# Nanobody design against a Comamonadaceae 2'-5' RNA ligase

A tryptophan ends the chain of the target, a 2'-5' RNA ligase from Comamonadaceae, and marks a binding site that also includes helices and a strand. All structures and binding effects here are computed, not measured, and may be mistaken.

Target sequence: MSQLHDLYYFLFPTPLAAETAKRLLQRLQGPCGAGRGEPMSLDRLHITLHYLGRFLNSIPREVIDLALAAGSAMDYEPFGVRLDVLQSRGGFEKGTFGTVELAPQAGAARELRGFQHALGNTMRRMGFAETQIRSHFHPHMTLHYKHERIDPMVVAPVAWTVTQFALVDSLYGLSRHDVLARWSLQARQQAFLDW

Starting nanobody: QVQLVESGGGLVQAGGSLRLSCAASGLLFIINIVGWFRQAPGKEREFVAAIAVDGITKYADSVKGRFTISRDNSKNTQYLQMNSLKPEDTAVYYCAAKNKVSFPDGGPKTYWGQGTQVTVSS

Numbering runs sequentially along each chain, not by an antibody scheme. Each mutant edits the working design, the best nanobody so far, and is compared with it.

## 1. Serine 102 to threonine

Changing serine 102 to threonine in CDR3 is expected to help, and the edit is kept. Both residues make a backbone-to-backbone hydrogen bond with the target's Arg182. Threonine's liking for extended conformations might suit this pairing, but the contacts show no difference.

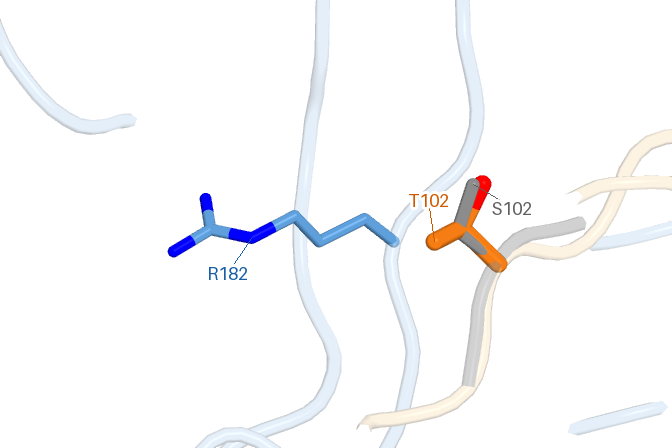
Serine 102 to threonine beside target Arg182, with the old side chain gray, the new one orange and the target blue. These views use one predicted model apiece and draw its polar contacts as dashes; only those that persist from model to model count as bonds in the text.

## 2. Phenylalanine 103 to aspartate

With phenylalanine 103 changed to aspartate in CDR3, predicted affinity falls sharply, and the edit is dropped. The ring lies against the target's Leu68 and Ala181, whereas the mutant cannot be placed reliably. A small, charged side chain probably suits this nonpolar patch poorly.

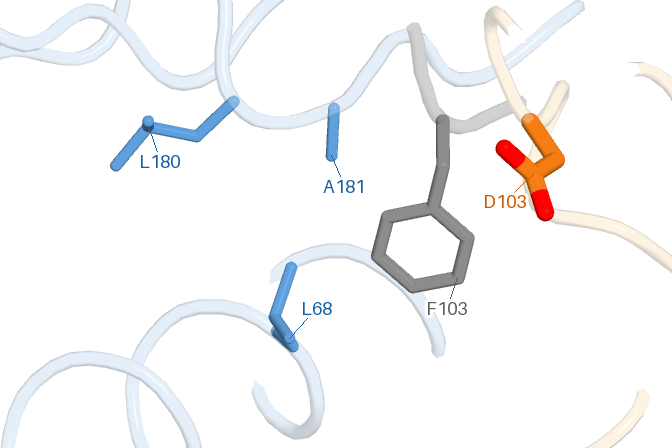
Phenylalanine 103 to aspartate, with target Leu68, Leu180 and Ala181.

## 3. Isoleucine 56 to alanine, phenylalanine 103 to histidine

Together, isoleucine 56 to alanine and phenylalanine 103 to histidine are predicted to destabilize the complex greatly, so neither stays. Ile56, in CDR2, normally touches the target's Arg188 and Phe192. Shortening it and making the ring at 103 more polar leaves no dependable binding geometry, and either edit could be responsible.

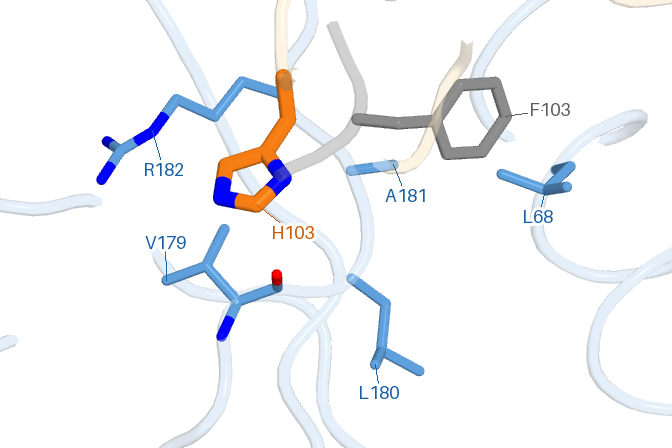
Phenylalanine 103 to histidine, with target Leu68 and Val179 through Arg182.

## 4. Valine 34 to leucine

The modelled interface improves with valine 34 to leucine, which joins the working design. Either side chain at this CDR1 position only grazes the target's Trp195, and the nanobody's Lys100 stops packing against target Ser72. These contacts do not explain the gain.

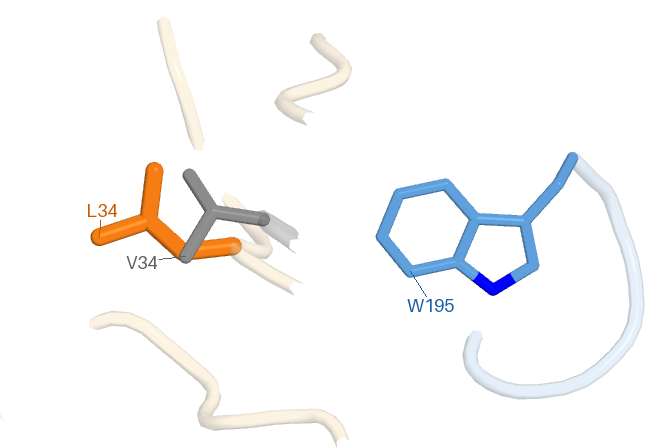
Valine 34 to leucine, with target Trp195.

## 5. Isoleucine 33 to alanine

Isoleucine 33 to alanine, in CDR1, is expected to hurt and is set aside. Isoleucine spans the target's Ala191, Phe192 and Trp195, while alanine reaches only Trp195. The nanobody's Lys98 and Thr110 also lose packing at the target's tail, suggesting that hydrophobic bulk here helps seat it.

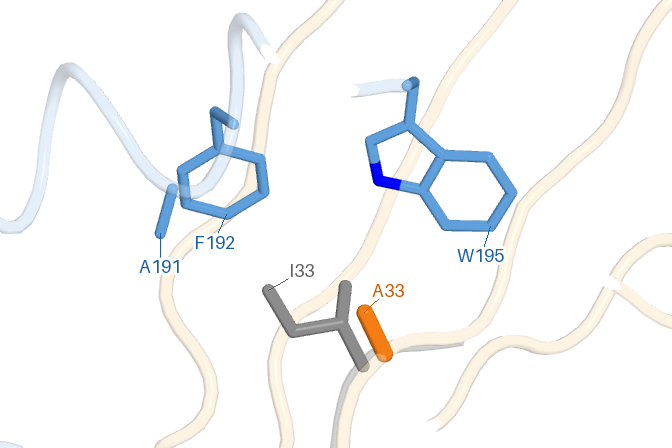
Isoleucine 33 to alanine, with target Ala191, Phe192 and Trp195.

## 6. Asparagine 99 to threonine, lysine 100 to asparagine

Predicted affinity rises with asparagine 99 to threonine and lysine 100 to asparagine, and both CDR3 edits carry forward. Position 99 has no lasting target contact in either form. Lys100 hydrogen-bonds to the backbone of target Met74; Asn100 instead bonds to the backbone of Ser72 and nestles against that residue. The nanobody's Asn32 gains a bond there too. A short amide may fit well, though the edits' contributions cannot be separated.

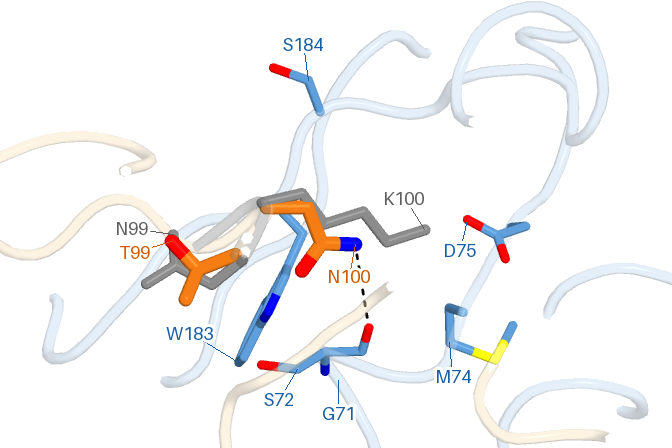
Lysine 100 to asparagine and asparagine 99 to threonine, with target Ser72, Met74 and neighbours.

## 7. Phenylalanine 29 to isoleucine, glycine 35 to phenylalanine

The mutant combining phenylalanine 29 to isoleucine with glycine 35 to phenylalanine is inferior by the score and is discarded. Position 29 leaves the target's Asp65 and Leu68, while the nanobody's Ile30 and Ile31 settle on that helix. Phe35 presses against target Trp195, but Ile33 loses that residue and Ala191, and Asn32 loses its Ser72 bond. CDR1 appears to shift, with more lost than gained.

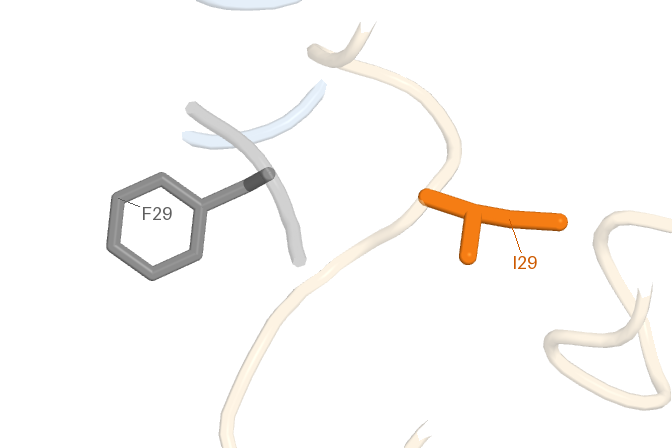
Phenylalanine 29 to isoleucine, with the old binder laid onto the new pose and no target residue near enough to draw.

## 8. Valine 101 to isoleucine

The modelled interface deteriorates with valine 101 to isoleucine, so valine stays. The larger CDR3 residue keeps the target's Trp183 and adds Ala181, but neighbouring Asn100 trades its hold on target Ser72 for a backbone bond with Ser184. The extra carbon may nudge the loop off the helix.

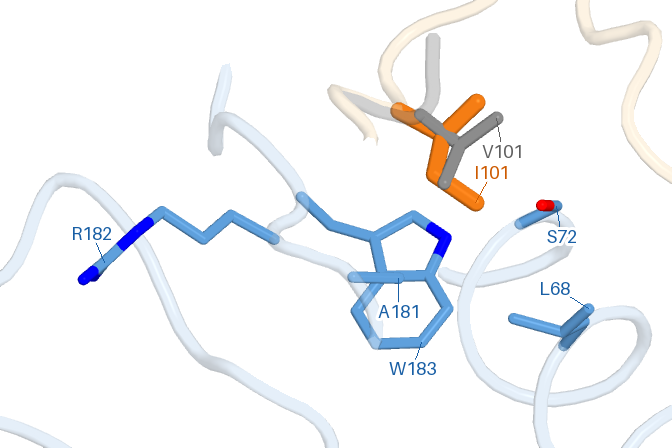
Valine 101 to isoleucine, with target Ser72, Ala181, Trp183 and neighbours.

## 9. Phenylalanine 29 to tyrosine

Phenylalanine 29 to tyrosine is expected to hurt badly and is not adopted. Tyrosine hydrogen-bonds to the target's Asp65, retains Leu68 and adds Ala69. However, the nanobody's Asn32 and Asn100 both lose their bonds to target Ser72, while CDR3 picks up Ser184 and Leu180. Accommodating the hydroxyl may displace both loops, though this hardly explains so large a drop.

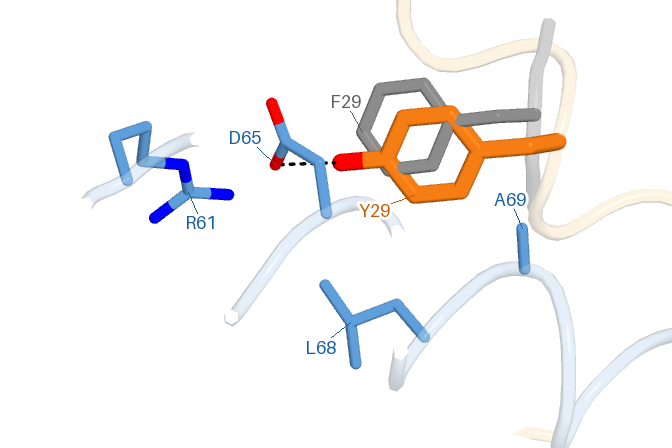
Phenylalanine 29 to tyrosine, with target Arg61, Asp65, Leu68 and Ala69.

## 10. Threonine 110 to serine

Predicted affinity falls with threonine 110 to serine in CDR3, and threonine is retained. Without the methyl group, packing on the target's Trp195 dwindles to a faint touch, a plausible cause. Both hydrogen bonds to target Ser72 and the packing of the nanobody's Lys98 on Asp194 also go, despite new CDR3 contacts with Ser184 and Leu180.

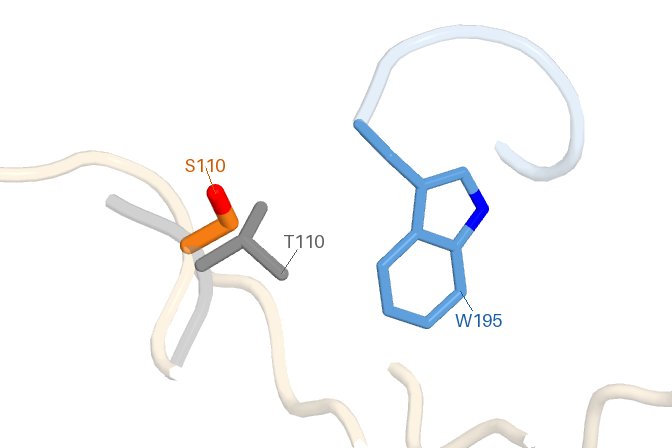
Threonine 110 to serine, with target Trp195.

## 11. Asparagine 32 to glutamate, alanine 96 to leucine

Pairing asparagine 32 to glutamate with alanine 96 to leucine is predicted to destabilize the complex severely; both are rejected. Position 32 exchanges hydrogen bonds to the target's Ser72 and Asp75 for a salt bridge with Arg188. Leu96 touches target Trp195, as alanine does, but the nanobody's Lys98 lets go of Asp194 and Thr110 of Trp195. Leucine may crowd the tail, though glutamate could also contribute.

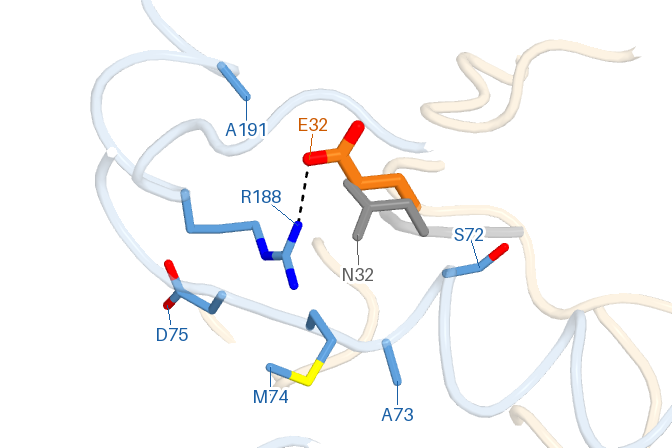
Asparagine 32 to glutamate, with target Ser72, Asp75, Arg188 and neighbours.

## 12. Asparagine 32 to tyrosine, threonine 102 to serine

With asparagine 32 to tyrosine and threonine 102 to serine, the mutant is superior by the score and becomes the working design. Tyr32 gives up asparagine's hydrogen bonds and has no stable target partner, while the restored Ser102 keeps the backbone bond to target Arg182. CDR1 rearranges: Phe29 leaves the target's helix, Leu28 meets Asp65, Ile30 meets Asp65 and Ala69, and Ile33 loses Ala191. Since threonine alone is favored earlier, this repacking is a plausible but unproven source of the gain.

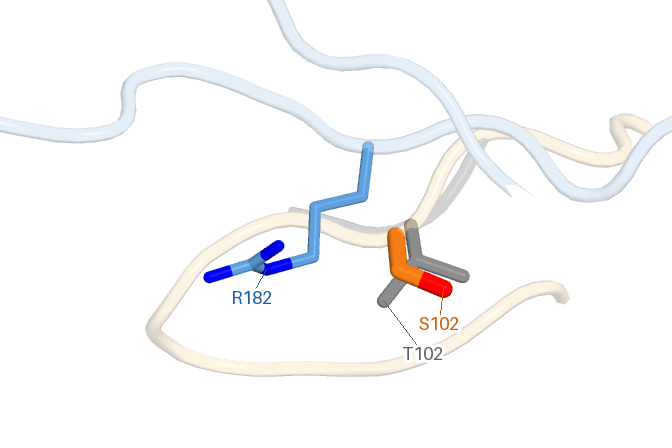
Threonine 102 to serine, with target Arg182.

## 13. Leucine 28 to phenylalanine, asparagine 100 to arginine

The modelled interface deteriorates with leucine 28 to phenylalanine and asparagine 100 to arginine, and neither is kept. Phe28 adds the target's Leu68 to its Asp65 contact. Asn100 by now only brushes the target, whereas Arg100 hydrogen-bonds to the backbones of Ser72, Met74 and Gln186. These added contacts leave the decline unexplained.

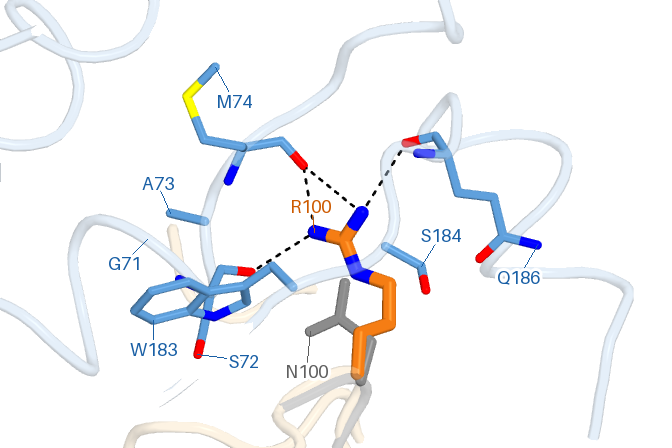
Asparagine 100 to arginine, with target Ser72, Met74, Gln186 and neighbours.

## 14. Isoleucine 31 to tyrosine

Predicted affinity falls steeply with isoleucine 31 to tyrosine, so isoleucine remains. Tyrosine covers the target's Ala69 as well as Leu68, and the nanobody's Val101 gains Ala181, but Ile30 comes away from target Asp65. The ring may be too bulky for CDR1's fit against this helix.

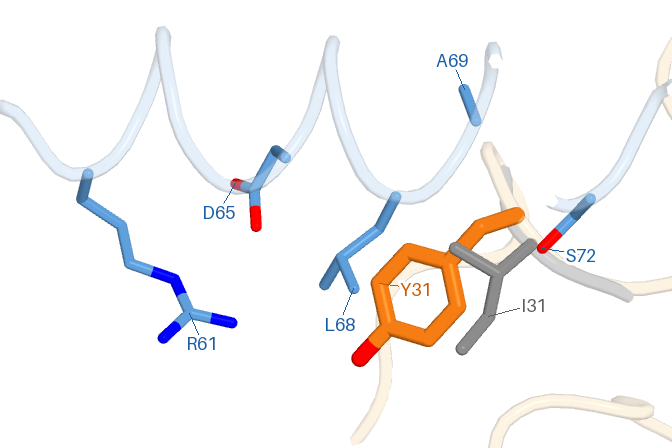
Isoleucine 31 to tyrosine, with target Asp65, Leu68, Ala69 and neighbours.

## 15. Lysine 98 to isoleucine

Lysine 98 to isoleucine, in CDR3, is expected to hurt and is left out. Lysine hydrogen-bonds to the backbones of the target's Ala191 and Asp194 and lies along both and Trp195. Isoleucine keeps only Trp195, which the nanobody's Ala96 now loses. The tail seems to need lysine's reach and amino group.

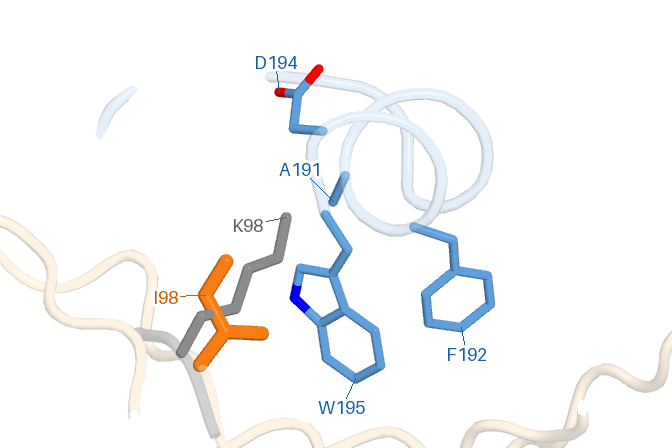
Lysine 98 to isoleucine, with target Ala191, Phe192, Asp194 and Trp195.

## 16. Isoleucine 51 to alanine

Isoleucine 51 to alanine leaves predicted affinity about level, and the working design stands. Both side chains at this CDR2 position merely skim the target's Phe192, which probably explains the tolerance.

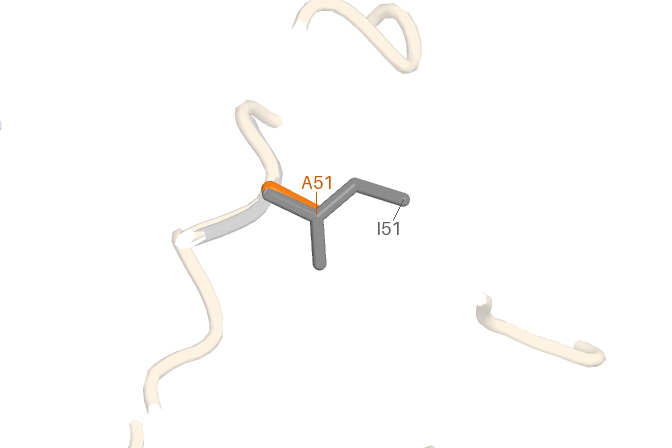
Isoleucine 51 to alanine, with no target residue near enough to draw.

## What this target wants

The best design is mutant 12, which carries Tyr32, Leu34, Thr99 and Asn100. It is far superior to the start by the score, and its interface is modelled with confidence.

Final nanobody: QVQLVESGGGLVQAGGSLRLSCAASGLLFIIYILGWFRQAPGKEREFVAAIAVDGITKYADSVKGRFTISRDNSKNTQYLQMNSLKPEDTAVYYCAAKTNVSFPDGGPKTYWGQGTQVTVSS

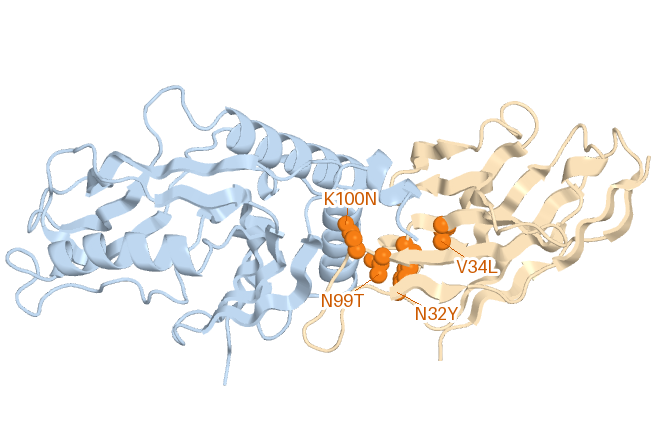
The final complex, with the target pale blue, the nanobody pale orange and changed side chains as orange spheres.

The predictions favor a close hydrophobic fit around the target's Phe192 and Trp195. The nanobody supplies Ile33's bulk, Thr110's methyl and Lys98's long, hydrogen-bonding side chain, supported by Phe37, Ala96 and Trp112. Its Asp54, never edited, forms salt bridges with target Arg125 and Arg188.

Along the target's strand, they favor compact Val101, a backbone bond from serine or threonine 102, and a nonpolar ring at 103 bridging target Leu68 and Ala181. Against the helix, the best design uses aliphatic side chains at 28, 30 and 31.

The predictions argue against aspartate at 103, tyrosine at 29 or 31, and trimming 33 or 110. Extra contacts alone are a poor guide, since several mutants gain them while predicted affinity falls.